Reshaping a nanobody against a plasmid stabilization protein

An alanine on a short stretch of helix, ringed by the starting nanobody's aromatic side chains, marks this site on a plasmid stabilization protein from Actinomycetes. Strands and loops make up the rest. All structures and binding outcomes here are computed, and none has been measured.

Target sequence: MAERSRHPKKDVERALSRAEANQLKVEQNTNRGHKWGDVGCQDTDHAKKSVWSTPRNPGNHAKDLDKYTDGHKDHGR

Starting nanobody: QVQLVETGGGLVQAGGSLRLSCAASGSISSLNFMGWFRQAPGKEREFVATIRARDDEPYYADSVKGRFTISRDNGKNMVYLQMHSLKPEDTAIYYCAAYRFSSGRGRKLSTYWGQGTQVTVSS

Structure prediction before any mutation:
């Protein structure tokens, strides 16, 4: 199946790629809204992290995504 | 099916260098990432470096940035980890890893691991 699209904000795309490099899955939303998609670890009991299409501060949003990755990379066996 | 075989581990003094190699075989064209994880005694396995298969973009853990370099050959079947300025805290079993994300729903991925190679950095 086709790969996800690149996120339009460079800082956010970096954070999404970092999550994938740490074995987290990035799911792109198919609808058109404020939410671009999600990042999730392999433990389905853990909440996903929302990814916004046009965050007010892309740098801060990327940091939040990095924090999610760091908290979940050791749990996603 | 993917098989991964690591080589290049060993004992080295602090400040020294090692080059790890991983030979991949099987259905490697469908992999999204290939790279290296490590596990120190009593700790969880942790990310070290990966390379994205579609464009060879490298990703590094903060603890190894500037000291380690990941690369892949033109044949796409060899992945290398060049390690410089090694520290005792780099001591671990280093595992070659490769994985593919599912294209559908769910958060599962297919992960393949090598046997691991010991890197020991003495002070």
């Amino acid at each position: 199946m086709a790969e996800r699209s690149r996120h339009p904000k460079k800082d956010v795309e970096r954070a999404l790629s970092r999550a994938e490099a740490n074995q987290l899955k990035v799911e792109q939303n198919t609808n058109r809204g404020h939410k671009w998609g999600d990042v999730g670890c392999q433990d389905t009991d853990h909440a996903k992290k929302s990814v916004w299409s046009t965050p007010r501060n892309p740098g801060n949003h990327a940091k939040d995504l990095d924090k999610y990755t760091d908290g979940h990379k050791d749990h996603g066996r | 099916q993917v098989q991964l075989v690591e080589t290049g581990g060993g004992l080295v003094q602090a400040g020294g260098s090692l080059r790890l190699s991983c030979a991949a075989s099987g259905s490697i064209s469908s992999l999204n990432f290939m790279g290296w994880f490590r596990q120190a005694p009593g700790k969880e396995r942790e990310f070290v470096a990966t390379i994205r298969a579609r464009d060879d973009e490298p990703y590094y853990a903060d603890s190894v940035k500037g000291r380690f370099t990941i690369s892949r050959d033109n044949g796409k079947n060899m992945v290398y980890l060049q390690m410089h300025s090694l520290k005792p805290e780099d001591t671990a079993i280093y595992y070659c890893a490769a994985y593919r994300f599912s294209s559908g729903r769910g958060r599962k991925l297919s992960t393949y691991w090598g046997q691991g190679t010991q890197v020991t950095v003495s002070s």

Numbering runs sequentially along each chain, without an antibody numbering scheme. Each step alters the incumbent, the best nanobody so far, and is compared with it.

1. Does Arg54→Lys, at a CDR2 position with no steady target contact, compromise recognition? No, predicted recognition is essentially unaffected, and the incumbent stays. The lysine only grazes target Glu3 and Arg4, while nanobody Arg52 comes near the similarly charged target Arg6. Exchanging positive side chains at the fringe probably matters little.

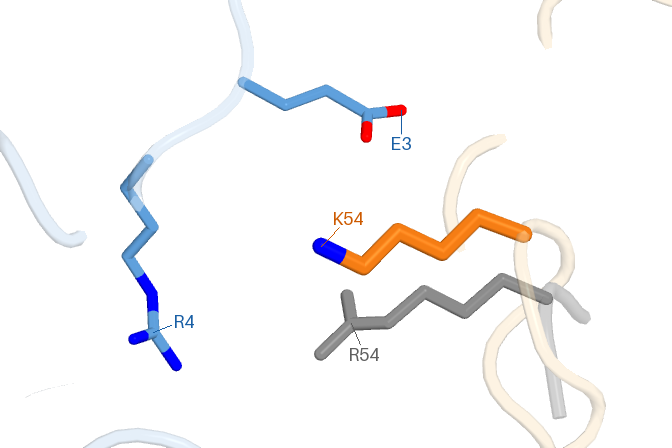
Arg54→Lys beside target Glu3 and Arg4, with the old side chain gray, the new one orange and target residues blue. Dashes in these pictures mark polar contacts in a single prediction; the text counts only contacts that most of the models share.

2. Is Phe101→Ala deleterious to binding, where the CDR3 ring rests against target Glu20, Leu24 and Lys25? No; it is predicted to be advantageous and is carried forward. The pose shifts: Ala101 still touches Glu20 and now forms a backbone-to-backbone hydrogen bond with target Val26. Nanobody Ser102 gains a hydrogen bond to Glu20, although CDR3 gives up backbone bonds to Lys25. Removing the ring plausibly lets the loop lie along the target's strand.

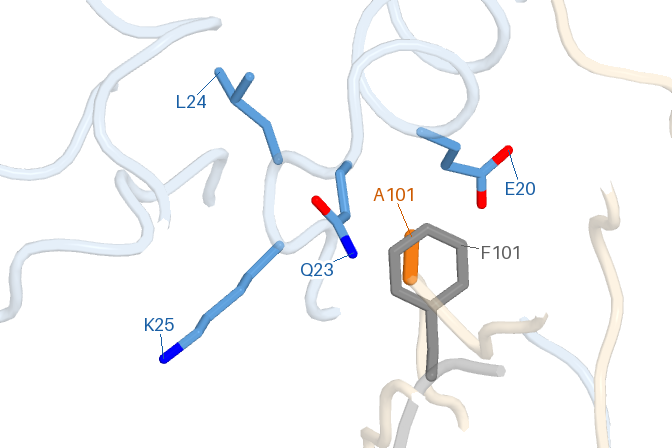
Phe101→Ala with target Glu20, Gln23, Leu24 and Lys25.

3. Up, down or flat: how does binding respond to Tyr59→Met, in a CDR2 residue lying against target Ser17 and Ala21? Down, by prediction, so tyrosine stays. Methionine reaches the same helix residues, but the bond between nanobody Ala101 and target Val26 is lost. A rigid ring may steady the pose better than a flexible chain.

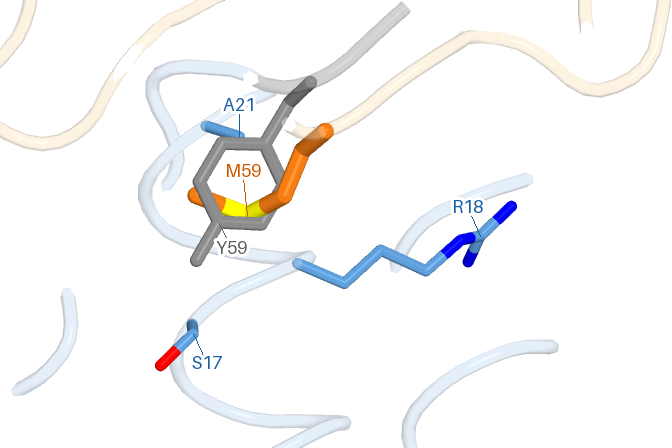
Tyr59→Met with target Ser17, Arg18 and Ala21.

4. Do Asn32→Thr, Arg100→Ser and Ala101→Phe together compromise recognition? Asn32 in CDR1 has no lasting contact, Arg100 in CDR3 forms a salt bridge with target Glu3, and Ala101 meets target Glu20 and Val26. Yes, predicted recognition is severely compromised, and the set is dropped. No reliable pose emerges. Restored bulk and the missing positive charge are both suspects, but their effects cannot be separated here.

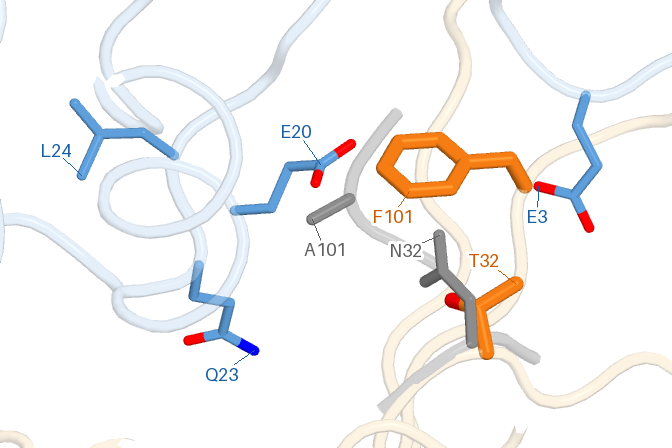
Ala101→Phe and Asn32→Thr laid onto the earlier pose, with target Glu3, Glu20, Gln23 and Leu24.

5. Is Ser102→Gln deleterious, at a CDR3 serine that sits against target Arg4, Glu20 and Val26 and hydrogen-bonds to Glu20? Yes, strongly so in the prediction, and serine stays. The variant cannot be placed with confidence. Glutamine can also donate hydrogen bonds, but is probably too long for this space.

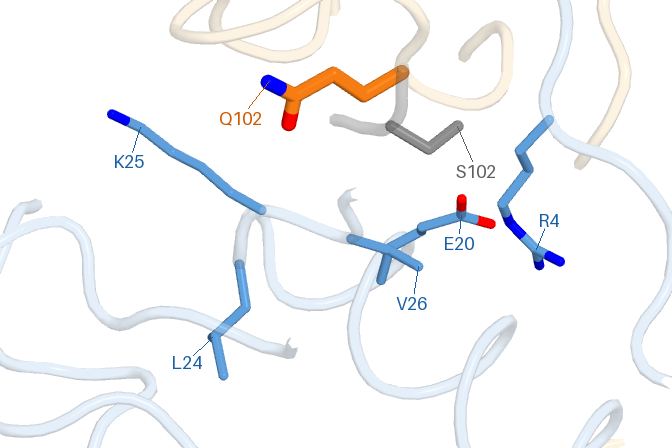
Ser102→Gln with target Arg4, Glu20, Leu24, Lys25 and Val26.

6. Tyr99 in CDR3 leans on target Gln23 and hydrogen-bonds to the backbone of target Ala21. Does Tyr99→His send binding up, down or leave it flat? Sharply down, as modelled, and the incumbent stands. With no trustworthy pose to inspect, one can only infer that the smaller, more polar ring fills this spot poorly.

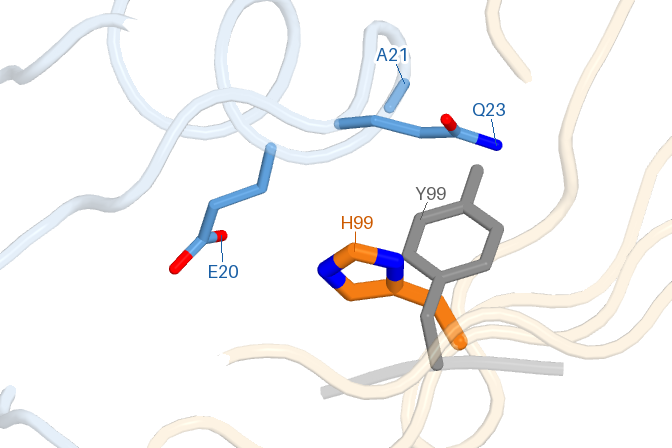
Tyr99→His with target Glu20, Ala21 and Gln23.

7. Does Arg100→Phe, at the residue salt-bridged to target Glu3, compromise recognition? Yes, predicted recognition suffers heavily, and arginine stays. Phenylalanine finds no stable partner, the pose moves, and nanobody Ala101 loses its hold on target Glu20 and Val26. The charge pair probably helps to position this whole stretch of CDR3.

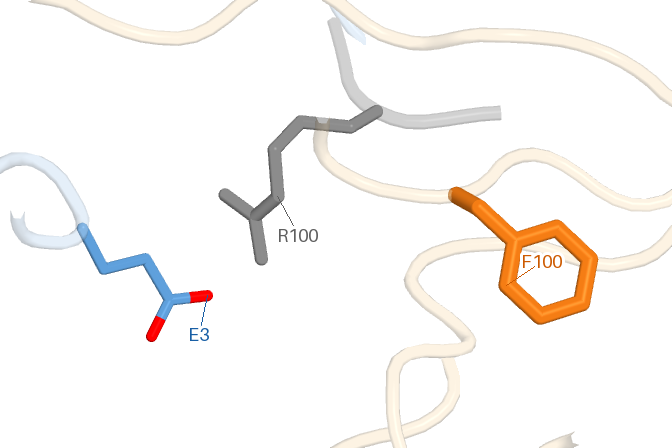
Arg100→Phe with target Glu3.

8. Is Gly104→Phe deleterious, where CDR3 only brushes target Ala2, Glu3 and Arg4? No; the prediction improves, and this variant becomes the incumbent. The ring settles against target Ala2, Gln28 and Thr30, and nanobody Arg105 gains a backbone-to-backbone hydrogen bond with Gln28. The side chain seems to fill space that glycine leaves empty, extending the loop's pairing with the strand.

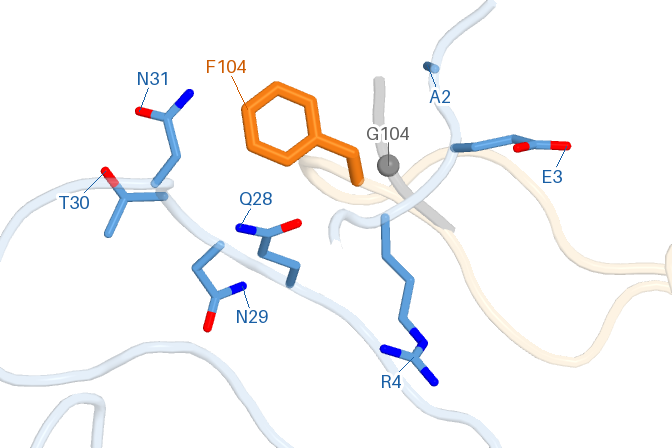
Gly104→Phe with target Ala2, Gln28, Thr30 and their neighbors.

9. Up, down or flat for Ile28→Thr, Phe104→Gly and Leu109→Ile together? Ile28 in CDR1 has no regular contact, Phe104 covers target Ala2, Gln28 and Thr30, and Leu109 in CDR3 rests on target Lys25. Predicted binding goes far down, and none is kept. Thr28 remains out of contact and Ile109 still meets Lys25, but Gly104 scarcely reaches the target and Arg105 loses its backbone bond to target Gln28. Undoing step 8 probably explains part of the fall.

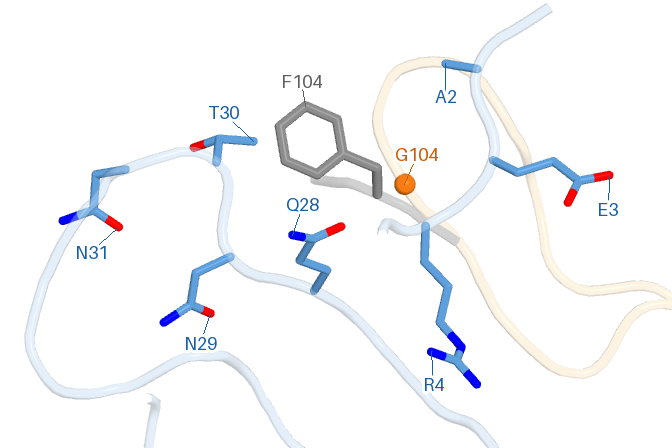
Phe104→Gly with target Ala2, Gln28, Thr30 and their neighbors.

10. Does Ser110→Thr, at a CDR3 residue with no consistent target contact, compromise recognition? No, computed recognition is about the same, and the incumbent is retained. Threonine also stays clear of the target, so its extra methyl group presumably has little to act on.

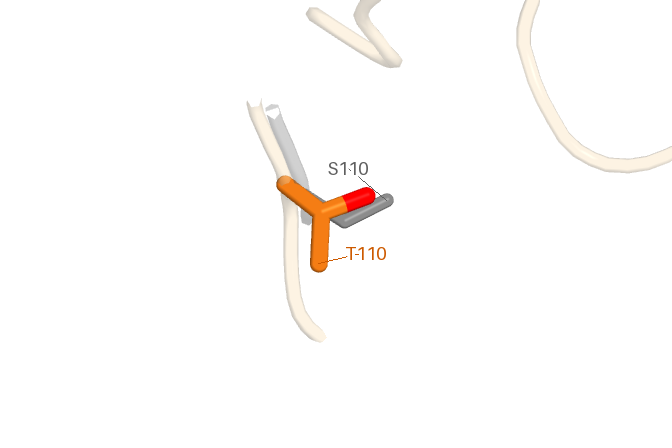
Ser110→Thr, with no target residue near enough to be drawn.

11. Is the combination of Arg100→Ser, Ala101→Tyr and Phe104→Gly deleterious? These CDR3 residues engage, respectively, target Glu3; Glu20 and Val26; and Ala2, Gln28 and Thr30. Yes, it is predicted to be very deleterious and is discarded. No dependable pose results. Lost charge, added bulk and lost packing each echo an earlier step, though none can be singled out.

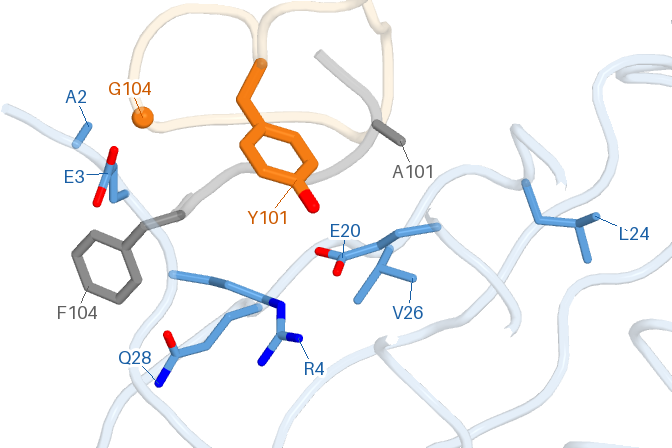
Ala101→Tyr and Phe104→Gly laid onto the earlier pose, with target Ala2, Glu20, Val26, Gln28 and nearby residues.

12. Up, down or flat for Tyr99→Phe, Phe104→Leu and Leu109→Ile? Tyr99 touches target Ala21 and Gln23, Phe104 target Ala2, Gln28 and Thr30, and Leu109 target Lys25. Up, in the prediction, and all three carry forward. Phe99 keeps Gln23 while giving up the hydrogen bond to Ala21, whose backbone now bonds to nanobody Thr50. Leu104 packs against Ala2 and Gln28 and bonds backbone-to-backbone with Ala2, while Ile109 stays on Lys25. Nanobody Arg105 adds a hydrogen bond to target Asn29. The tyrosine hydroxyl appears dispensable, but no single substitution can claim the gain.

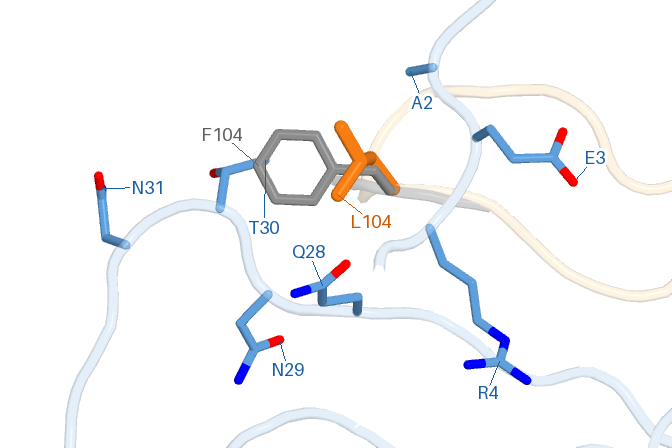
Phe104→Leu with target Ala2, Gln28, Thr30 and their neighbors.

13. Do Thr50→Ile, Arg105→Tyr and Thr111→Trp compromise recognition? Thr50 in CDR2 hydrogen-bonds to target Ala21, while in CDR3 Arg105 bonds to target Gln28 and Asn29, and Thr111 to target Gln23. Yes, predicted recognition is badly compromised, and the incumbent holds. The model offers no credible pose. Several polar contacts are exchanged for more hydrophobic bulk at once, so the cause is unresolved.

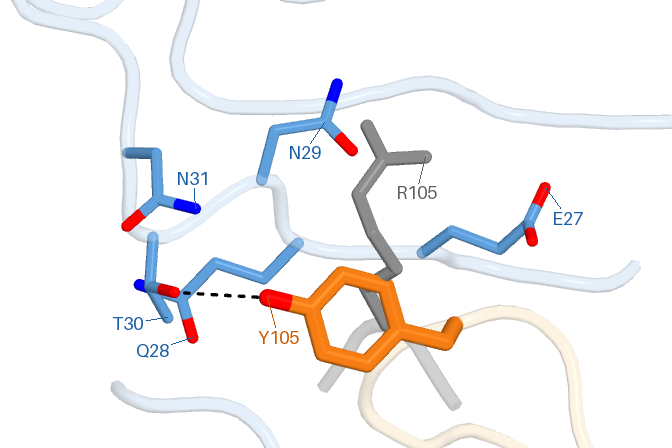
Arg105→Tyr with target Glu27, Gln28, Asn29, Thr30 and Asn31.

14. Is Ser102→Asp deleterious, at the serine lodged among target Arg4, Glu20 and Val26? Yes, predicted binding weakens, and serine stays. Aspartate touches Arg4 and hydrogen-bonds to its backbone, but places a negative charge beside Glu20. Trading a hydrogen bond to that glutamate for repulsion likely outweighs the new bond.

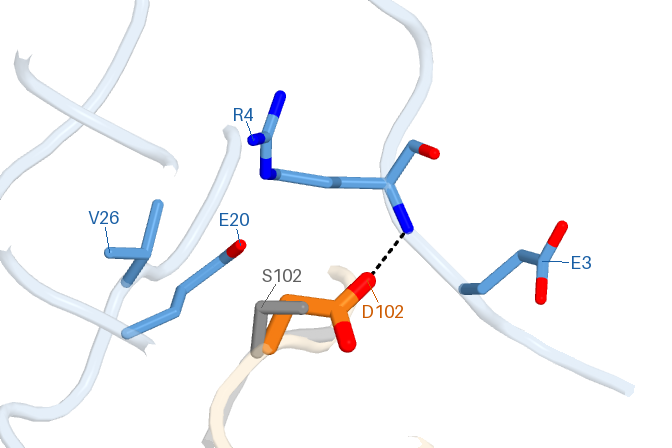
Ser102→Asp with target Glu3, Arg4, Glu20 and Val26.

15. Up, down or flat for Ile109→Leu, where the isoleucine lies against target Lys25? Up, as computed, making this the incumbent. Leucine touches the same lysine; elsewhere, nanobody Arg105 gains packing against target Asn29 and Thr50 loses packing against target Ala21. These contacts do not clearly explain the gain. The reversal does suggest that step 12 owes its improvement to position 99, position 104 or both.

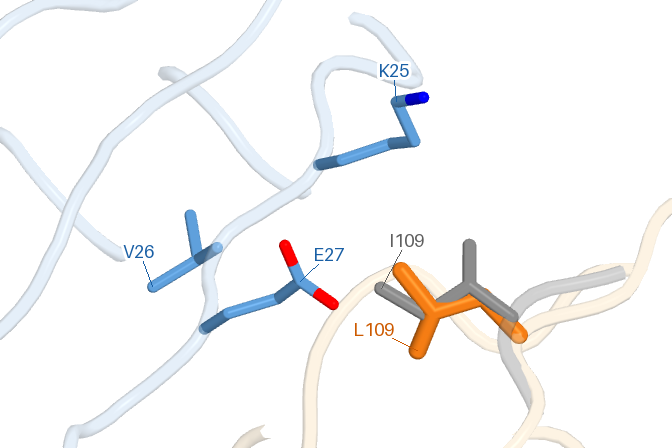
Ile109→Leu with target Lys25, Val26 and Glu27.

16. Does Ser102→Ile compromise recognition, where the serine hydrogen-bonds to target Glu20 and adjoins Arg4 and Val26? Yes, the predicted loss is large, and serine remains. Isoleucine makes only glancing contact with Val26, and neighboring nanobody Ser103 loses its backbone bonds to target Val26 and Gln28. A branched, nonpolar side chain probably pushes the loop off the strand.

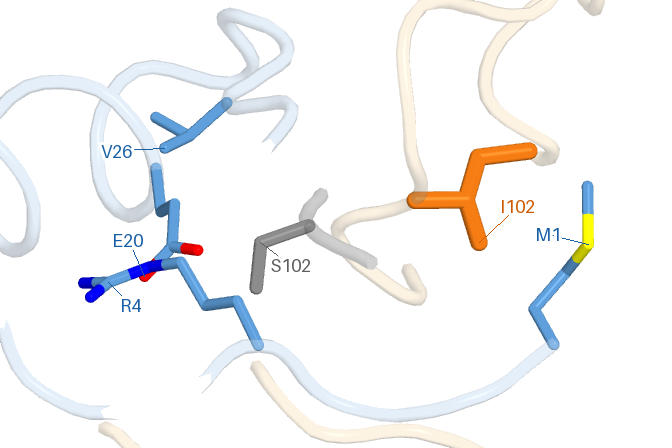
Ser102→Ile with target Met1, Arg4, Glu20 and Val26.

17. Is the set Arg52→Lys, Tyr59→Asn and Ser102→Gly deleterious? In CDR2, Arg52 hydrogen-bonds to target Ser17 and Tyr59 covers target Ser17, Arg18 and Ala21; Ser102 bonds to target Glu20. Yes, severely so by prediction, and it is set aside. The pose is too uncertain to read. All three may loosen the grip on the helix, in unknown shares.

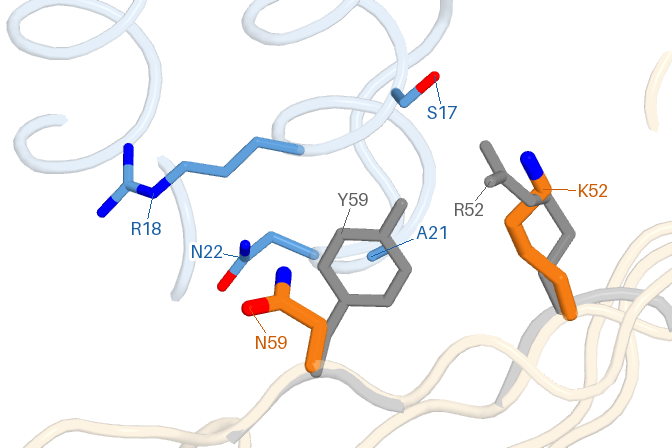
Tyr59→Asn and Arg52→Lys laid onto the earlier pose, with target Ser17, Arg18, Ala21 and Asn22.

18. Arg105 now forms salt bridges with target Glu27 and Asp38 and hydrogen bonds with target Gln28 and Asn29, though it lies near the positive target Lys48. Up, down or flat for Arg105→Tyr alone? Down, in the prediction, so arginine stays. Tyrosine merely skims Gln28 and Thr30, and a neutral ring presumably cannot replace the charge pairs. The milder loss suggests that the threonine substitutions contributed in step 13.

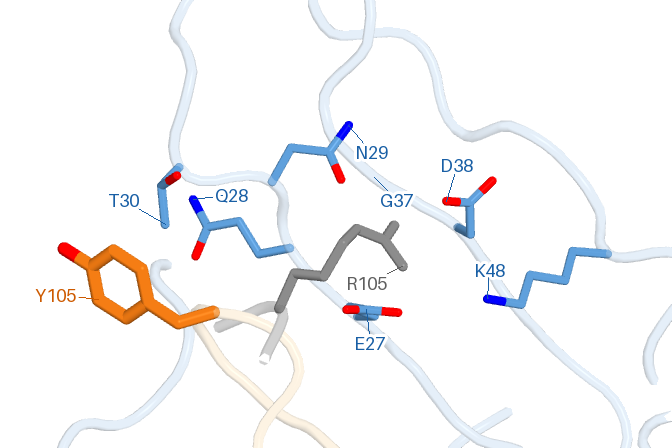
Arg105→Tyr with target Glu27, Gln28, Asn29, Thr30, Asp38 and Lys48.

The best design overall comes from step 15 and differs from the start by Tyr99→Phe, Phe101→Ala and Gly104→Leu. Its interface is modelled with confidence, and its predicted binding is far better than the starting nanobody's.

Final nanobody: QVQLVETGGGLVQAGGSLRLSCAASGSISSLNFMGWFRQAPGKEREFVATIRARDDEPYYADSVKGRFTISRDNGKNMVYLQMHSLKPEDTAIYYCAAFRASSLRGRKLSTYWGQGTQVTVSS

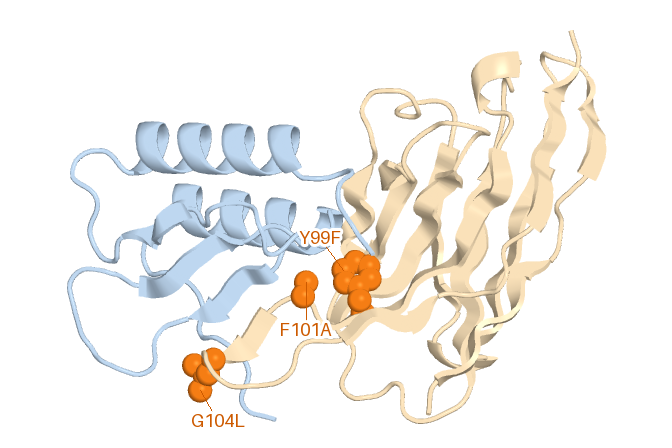
The whole final complex, with the target pale blue, the nanobody pale orange and side chains that differ from the start as orange spheres.

The predictions favor a CDR3 whose backbone pairs with target Val26 and Gln28 through nanobody positions 101, 103 and 105. Side chains along it should be small at 101, small with a hydroxyl for target Glu20 at 102, and sizeable and hydrophobic at 104, against target Ala2 and Gln28. Arginine is favored at 100 for target Glu3, and at 105 for target Glu27 and Asp38.

Around the target's helix, the favored nanobody has tyrosine at 59 and a phenyl ring at 99, against target Gln23. It also retains Phe33, Phe47, Thr50 and Arg52, although none is tested alone. Leucine is preferred to isoleucine at 109, on target Lys25, while 54 and 110 tolerate conservative changes. The predictions argue against a ring at 101, bulk or negative charge at 102, histidine at 99, methionine at 59, glycine at 104, and neutral rings in place of the arginines at 100 and 105.